Engineer: The target is a bacterial 3D domain-containing protein: MIAEHTVVATAYSSTPDQTDDTPFTTASGTTVRDGIVATNFLPFGTLIRIPKLFGDKIFVVEDRMNRRYKTRIDIWFPERELAKIFGIKKVSIEVVAMAPQN

The starting nanobody is: QLQLVETGGGLVKPGGSLRLSCVVSGFGISMYMIAWVRQAPGKELEWVSTIIRMAGKTYYEDSVRGRFTISTDNAKNTLYLQMSSLKPEDTAVYYCARSRSSKHHRPRDFEPWGQGTQVTVSS

Predicted starting complex, target first:
């Protein structure tokens, strides 16, 4: 564990009713998938855990969210209903590896 | 390809314990609602328990609350059902399944399904 943060977590999904031109392409240029998180305060490629909810599951920062949110994370879910069930909540996250220098 | 495989069933005396396992491939169980459902001979399917890991919630049918515990091992993508204080009426084939609904437990609210594991509680 490199660092621990308490953050507000929200959820998003990629569905046909998303409004941007590339709803399945992340800000880092990858394709959305299970295990992706969006945030504005960690470098792309940063690996995190959310132990209380997801145990040892590794998430990777590959996306950004609205720039007004400085310390939130946004967790990608495969379906909108699952994102709605997740809702919004305060969680502890663990940074377990930072991206290699680029 | 989605696959769920149940193991851990068997014959046990009343008051005994068993732990069922469900190994999942093709999707991540921590991102979905996952349930145990059972069917006794000649009976309709009965929902047993649901875990919604992303909401930090577990739910139990009334007759098993306090005796059964649902859990997951996300690293192994595996669902468990720890059964204690087993009774003859717990005899059934036990299935794990992905749930489509947090509120409804009809047979069509589950997809996909495992093959099932037999639990027999008999003296």
């Amino acid at each position: 564990m490199i660092a621990e943060h308490t953050v507000v977590a929200t959820a998003y999904s990629s569905t046909p009713d998303q409004t941007d031109d590339t709803p399945f392409t992340t800000a880092s240029g990858t394709t959305v998938r299970d295990g992706i998180v969006a945030t504005n305060f960690l470098p792309f490629g940063t690996l995190i855990r959310i132990p209380k909810l997801f145990g040892d599951k590794i998430f990777v920062v590959e996306d950004r969210m609205n720039r007004r949110y400085k310390t939130r994370i946004d967790i990608w879910f495969p379906e909108r209903e699952l994102a709605k069930i997740f809702g919004i909540k305060k969680v502890s996250i663990e940074v377990v590896a930072m991206a290699p220098q680029n | 390809q989605l696959q769920l495989v149940e193991t851990g069933g068997g014959l046990v005396k009343p008051g005994g314990s068993l732990r069922l396992s469900c190994v999942v491939s093709g999707f991540g169980i921590s991102m979905y609602m996952i349930a145990w459902v059972r069917q006794a001979p000649g009976k309709e399917l009965e929902w047993v328990s649901t875990i919604i890991r992303m909401a930090g919630k577990t739910y139990y049918e009334d007759s098993v609350r306090g005796r059964f515990t649902i859990s997951t091992d996300n690293a192994k993508n595996t669902l468990y059902l720890q059964m204690s204080s087993l009774k003859p009426e717990d005899t059934a084939v036990y299935y794990c399944a992905r749930s489509r609904s947090s509120k409804h437990h009809r047979p069509r609210d589950f997809e996909p399904w495992g093959q099932g594991t037999q639990v027999t509680v008999s003296s």

Analyst: All structures and binding effects discussed here are computed predictions, not measurements.

Engineer: Numbering each chain sequentially, the first round is I52->H in the binder's CDR2, where isoleucine just grazes target I85. What happens?

Analyst: The mutation is predicted to be deleterious, and the variant has no reliable placement on the target. A polar ring may be a poor match for this nonpolar spot. The starting design remains the template.

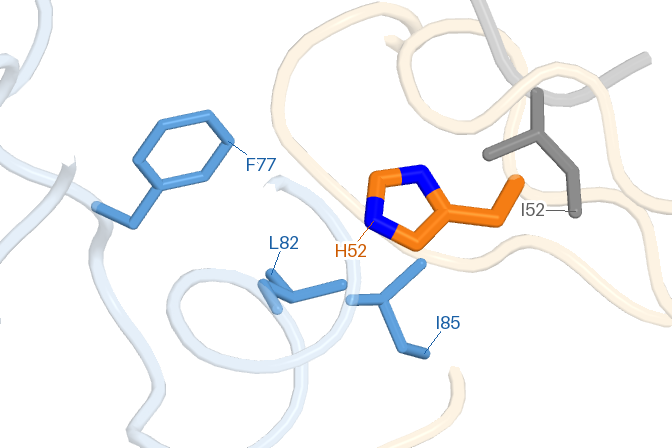
Binder I52->H near target F77, L82 and I85, with the old side chain gray, the new one orange and target residues blue. The close-ups each come from a single predicted structure, whose polar contacts are dashed; the description keeps to bonds found in a majority of the models.

Engineer: Next come G28->R, M31->Y and G56->W. Binder M31 rests on target K57, F77 and P78, while the glycines brush target D34 and L53, respectively.

Analyst: This variant is expected to be a weaker binder. Its position is uncertain. Three larger side chains could crowd the interface, but none can be singled out.

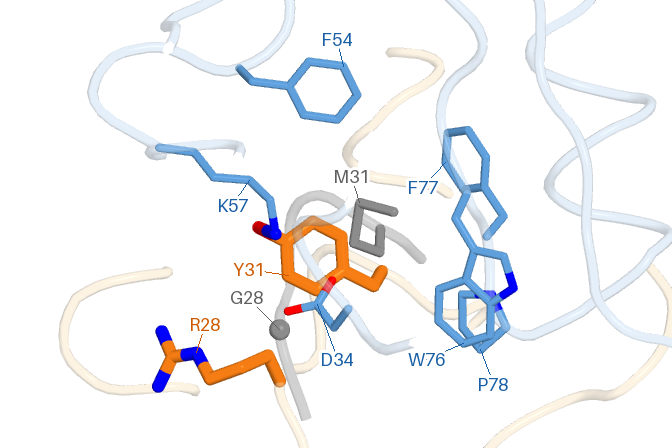
Binder M31->Y and G28->R with target D34, K57, F77 and P78.

Engineer: What about I52->W, at the position that skims target I85?

Analyst: It is predicted to be deleterious, with no dependable bound structure. Since histidine and tryptophan both do worse than isoleucine, there may be too little room for a ring.

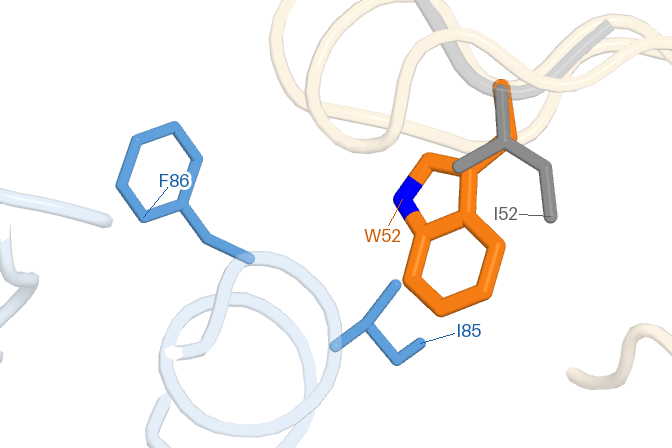
Binder I52->W, laid onto the template's pose, beside target I85 and F86.

Engineer: Suppose I52->W comes with G28->K and Y32->F. Binder Y32 lies against target P78 and L82, while the other two sites lightly touch target I85 and D34.

Analyst: The combination is expected to be a weaker binder, and its contacts are uncertain. The tryptophan is unfavorable alone, so this says little about the other two mutations.

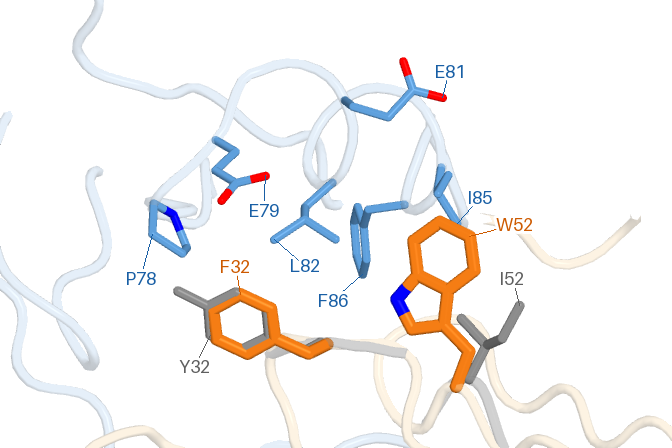
Binder Y32->F and I52->W, overlaid on the template's pose, near target P78, L82 and I85.

Engineer: Now take M33->I, R53->G and M54->F. Binder M33 touches target L82 and I85. Binder R53 contacts target L53 and hydrogen-bonds to its backbone. Binder M54 sits among target F54, F77, L82 and I85, with a backbone hydrogen bond to target K89.

Analyst: Together they are predicted to be neutral, so the template stays. The isoleucine keeps target L82, the glycine makes no lasting contact, and the phenylalanine meets target F54, F77, I85 and F86. Binder I52 also settles against target I85. New nonpolar packing may offset the lost hydrogen bonds.

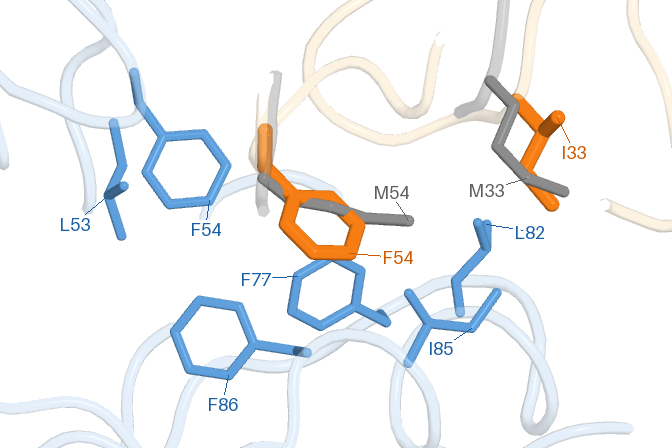
Binder M54->F and M33->I among target F54, F77, L82, I85 and F86.

Engineer: How does M54->T fare, replacing the methionine in that cluster of target F54, F77, L82 and I85?

Analyst: It is expected to give a weaker binder. No clear binding arrangement emerges. Threonine is probably too short and polar to fill the hydrophobic space that methionine reaches.

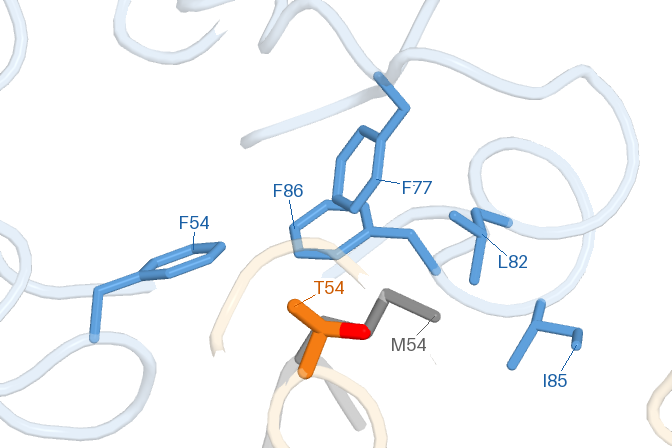
Binder M54->T with target F54, F77, L82, I85 and F86.

Engineer: In CDR3, binder S102 has no consistent contact with the target. What does S102->P do?

Analyst: This mutation is predicted to be beneficial, and it enters the template. The proline lies against target I85. That added contact may explain the gain, and proline may also restrain the loop.

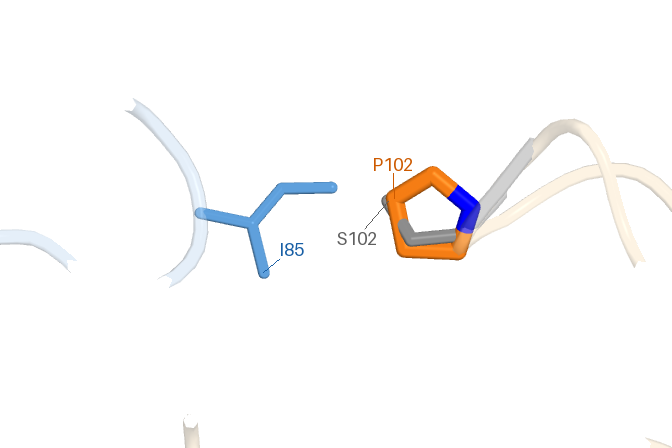
Binder S102->P beside target I85.

Engineer: On that template comes A55->V in CDR2. The alanine only skims target L53, I85 and K89.

Analyst: The variant is expected to be a stronger binder and becomes the template. Valine packs against target I85, probably covering it better with its extra methyl groups. Elsewhere, binder S30 gains a hydrogen bond to target K57, and binder R53 gains contact with target F54.

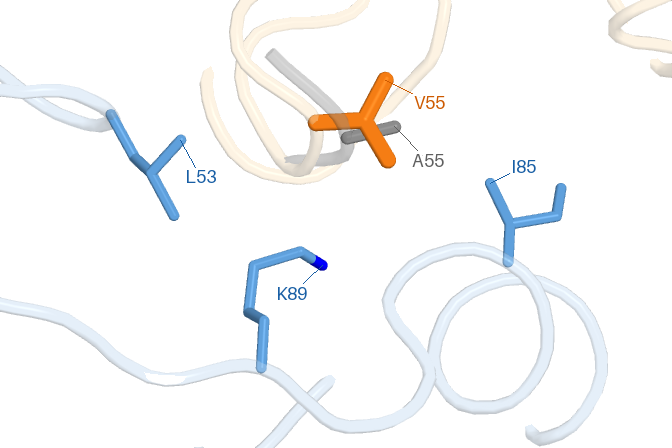
Binder A55->V with target L53, I85 and K89.

Engineer: Next door, binder G56 hardly reaches target L53. What about G56->M?

Analyst: It is predicted to be deleterious. Methionine contacts target K52 and L53, and binder R53 hydrogen-bonds to the backbone of target K52. However, binder S30 loses its bond to target K57, and binder R53 leaves target F54. The added bulk may pull the binder away from more useful contacts.

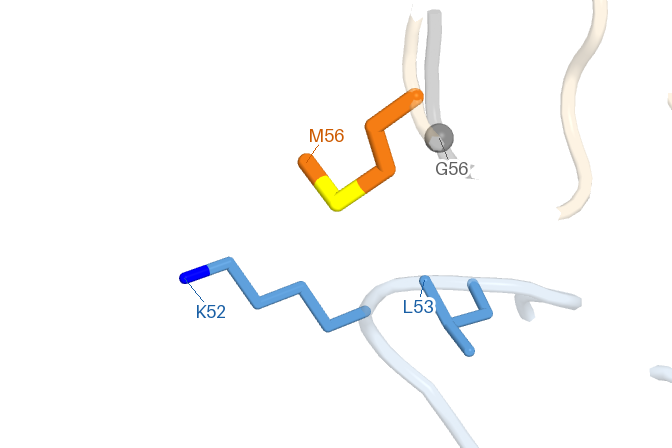
Binder G56->M next to target K52 and L53.

Engineer: Consider M33->I, R53->Q and E111->D. In this template, binder M33 touches target I85, binder R53 touches target F54, and binder E111 has no stable target partner.

Analyst: The set is predicted to be beneficial, and all three join the template. Isoleucine contacts target L82, glutamine keeps target F54, and aspartate stays off the interface. Binder S30 also gains packing on target F54. The shorter side chains may let the loops sit more snugly, but no single mutation can take the credit.

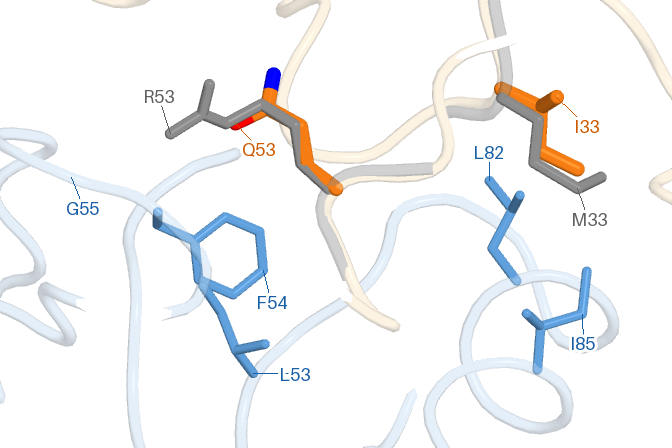
Binder R53->Q and M33->I near target L53, F54, L82 and I85.

Engineer: Then come S30->D, M31->F and Q53->I. Binder S30 touches target F54 and K57, hydrogen-bonding to the lysine. Binder M31 now spans target F54, K57, F59, F77 and P78, and binder Q53 leans on target F54.

Analyst: This is expected to be a much weaker binder, and it cannot be placed with confidence. Changing two well-connected CDR1 residues at once may disrupt their fit, though the CDR2 mutation could contribute too.

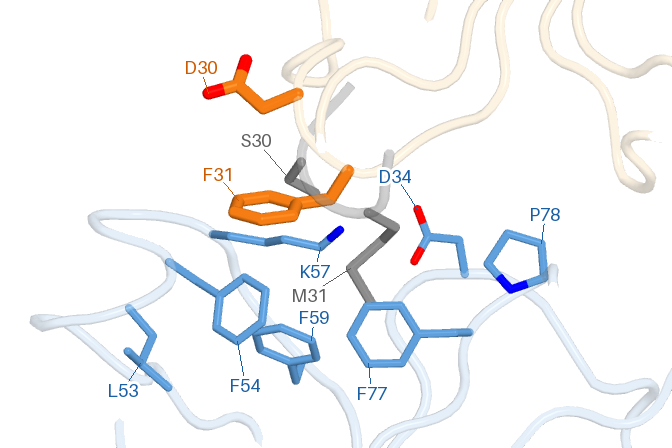
Binder M31->F and S30->D with target F54, K57, F59, F77 and P78.

Engineer: What does G56->M do on the current template, where the glycine still brushes target L53?

Analyst: Again it is predicted to be deleterious. Methionine reaches target K52 and L53, but packing is lost between binder S30 and target K57, binder M31 and target F59, and binder Q53 and target F54. In both templates, a local gain seems to come at a cost elsewhere.

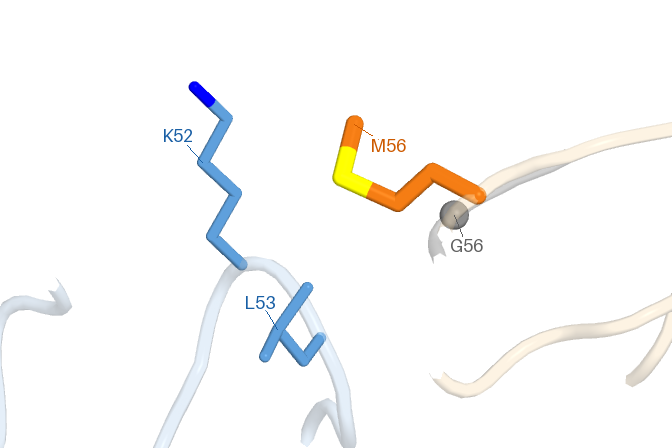
Binder G56->M with target K52 and L53.

Engineer: How about M31->V, Y32->V and P102->F? The methionine covers target F54, K57, F59, F77 and P78, the tyrosine target P78 and L82, and the proline target I85.

Analyst: That round is predicted to be strongly deleterious and yields no trustworthy complex. Two short valines probably cannot cover the same surface, while the phenylalanine's effect cannot be separated out.

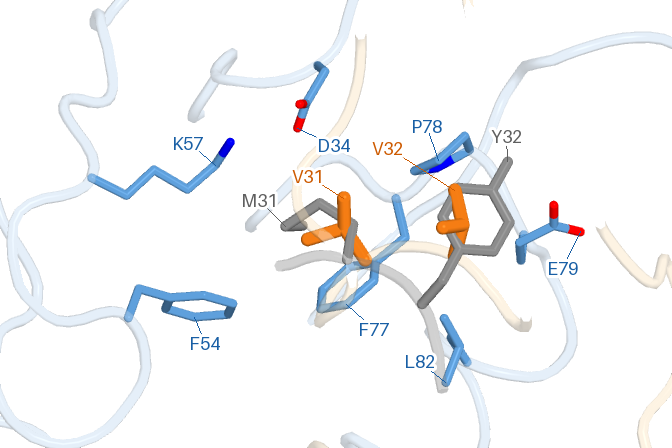
Binder M31->V and Y32->V near target F54, K57, F77, P78 and L82.

Engineer: And Q53->T alone, where the glutamine rests on target F54?

Analyst: The result is expected to be a weaker binder. Threonine still touches target F54, but binder S30 and M31 lose their packing on target K57 and F59, respectively, and binder M54 loses its backbone bond to target K89. Branching close to the backbone may shift how the loop sits.

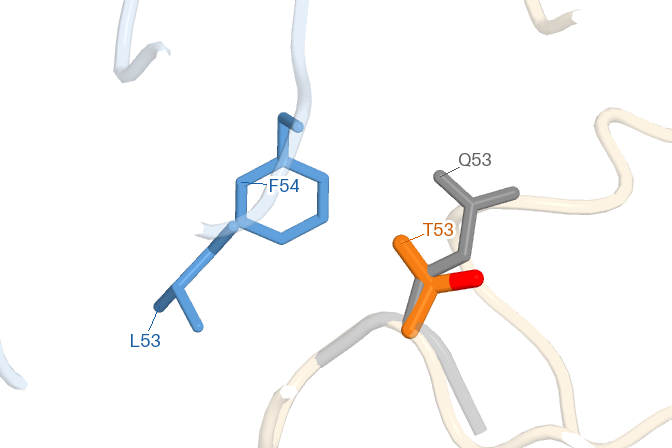
Binder Q53->T beside target L53 and F54.

Engineer: Next are S30->N, M31->F and M54->F. Binder S30 contacts target F54 and K57, and binder M31 spans the patch around target F59 and F77. Binder M54 meets target F54, F77, L82, I85 and F86 and bonds to target K89.

Analyst: This variant is expected to be a far weaker binder. Both phenylalanines keep the methionines' packing partners, and the one at 31 adds target D34. Yet the hydrogen bonds to target K57 and K89 disappear, and the asparagine touches only target F54. Binder Q53 trades target F54 for a bond to the backbone of target L53. The larger residues may preserve contact while spoiling the finer fit.

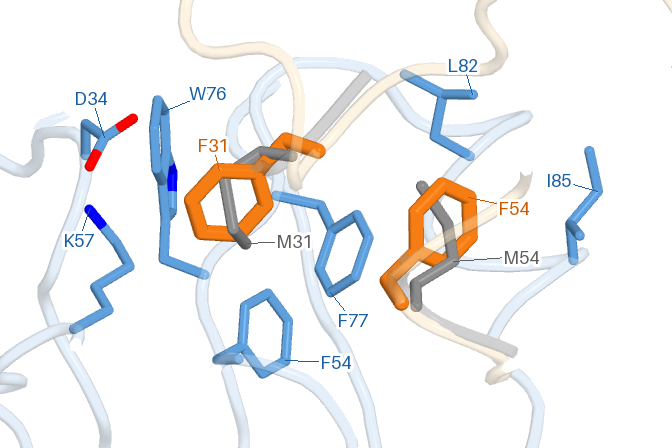
Binder M31->F and M54->F with target D34, F54, K57, F77, L82 and I85.

Engineer: What if M54->Y is the only change, in that hydrophobic cluster around target F77 and I85?

Analyst: It is predicted to be deleterious. Tyrosine packs against target F54, F77, I85 and F86 and hydrogen-bonds to the backbone of target L82, while binder I33 gains target I85. But the bond to target K89 goes, binder S30 releases target K57, and binder M31 leaves target F59. Accommodating the hydroxyl may displace CDR1.

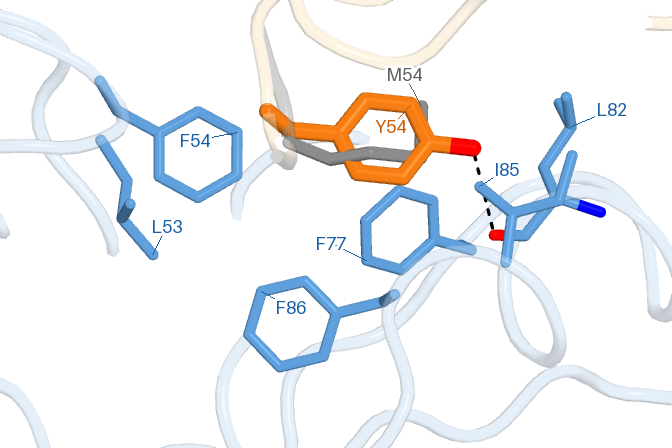
Binder M54->Y among target F54, F77, L82, I85 and F86.

Engineer: Binder P102 sits against target I85. What follows from P102->D?

Analyst: The mutation is predicted to be neutral, and the template keeps proline. Aspartate also contacts target I85, which suggests that the contact matters more than proline's rigid ring.

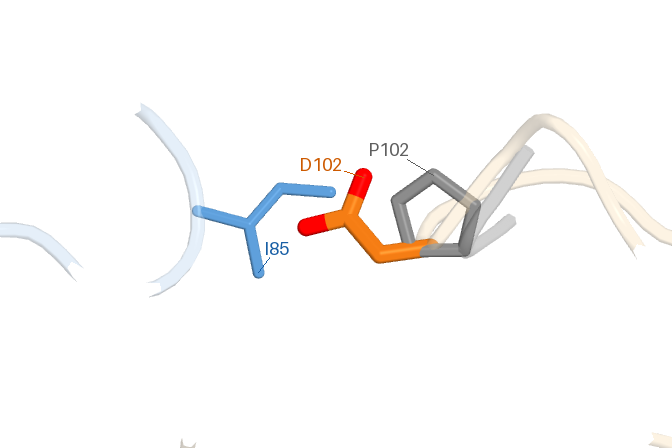
Binder P102->D beside target I85.

Engineer: What about Y32->V by itself, where the tyrosine lies across target P78 and L82?

Analyst: This is expected to be a much weaker binder, with no well-defined placement. Aromatic rings pack well against proline and leucine, and valine probably lacks the reach. This mutation could account for much of the loss in the earlier triple that includes it.

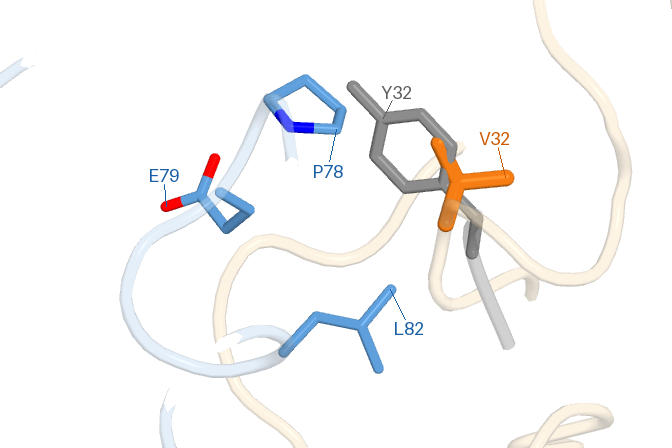
Binder Y32->V near target P78, E79 and L82.

Engineer: And M54->F by itself, replacing the methionine that touches target F54, F77, L82, I85 and F86?

Analyst: It is predicted to be neutral, so methionine stays. Phenylalanine keeps those partners, suggesting that either large nonpolar side chain fits. The bond to target K89 is lost, as is the packing of binder S30, M31 and Q53 on target K57, F59 and F54, respectively. Similar losses therefore cannot fully explain the outcomes of Q53->T or G56->M.

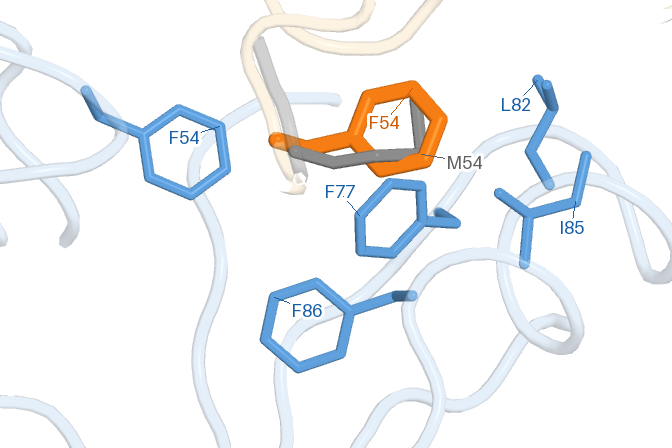
Binder M54->F with target F54, F77, L82, I85 and F86.

Engineer: Which design ranks best overall?

Analyst: The template carrying M33->I, R53->Q, A55->V, S102->P and E111->D. It is expected to be a much stronger binder than the start, and its interface is confidently modelled: QLQLVETGGGLVKPGGSLRLSCVVSGFGISMYIIAWVRQAPGKELEWVSTIIQMVGKTYYEDSVRGRFTISTDNAKNTLYLQMSSLKPEDTAVYYCARSRSPKHHRPRDFDPWGQGTQVTVSS

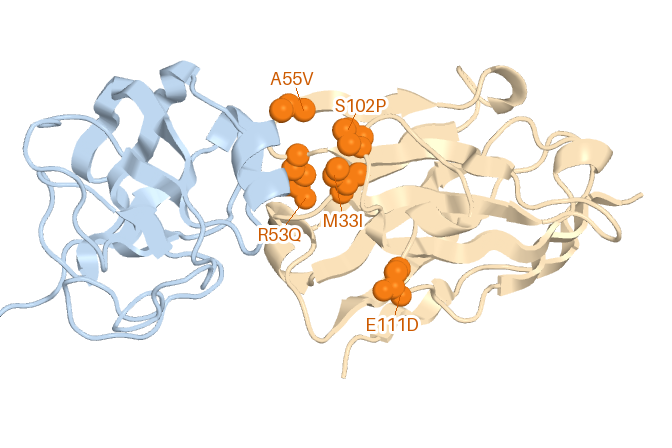
The whole final complex, with the target pale blue, the binder pale orange and side chains that differ from the start as orange spheres.

Engineer: So what does this target want from a binder?

Analyst: The predictions favor nonpolar coverage of target F54, F77, P78, L82, I85 and F86. At the center, binder position 54 suits methionine or phenylalanine. In CDR1, they favor tyrosine at 32 and retain a flexible methionine at 31 and a serine at 30 that hydrogen-bonds to target K57, although those last two are only changed in combinations. Binder framework residue N74 adds a hydrogen bond to the backbone of target F54.

Around target I85, the predictions favor binder valine at 55 and proline or aspartate at 102. Binder I33 and Q53 are favored as part of a set with D111.

On the binder, they argue against histidine or tryptophan at 52, threonine at 53, threonine or tyrosine at 54, methionine at 56, and especially valine at 32. A larger side chain that touches more of the target is not necessarily predicted to bind better.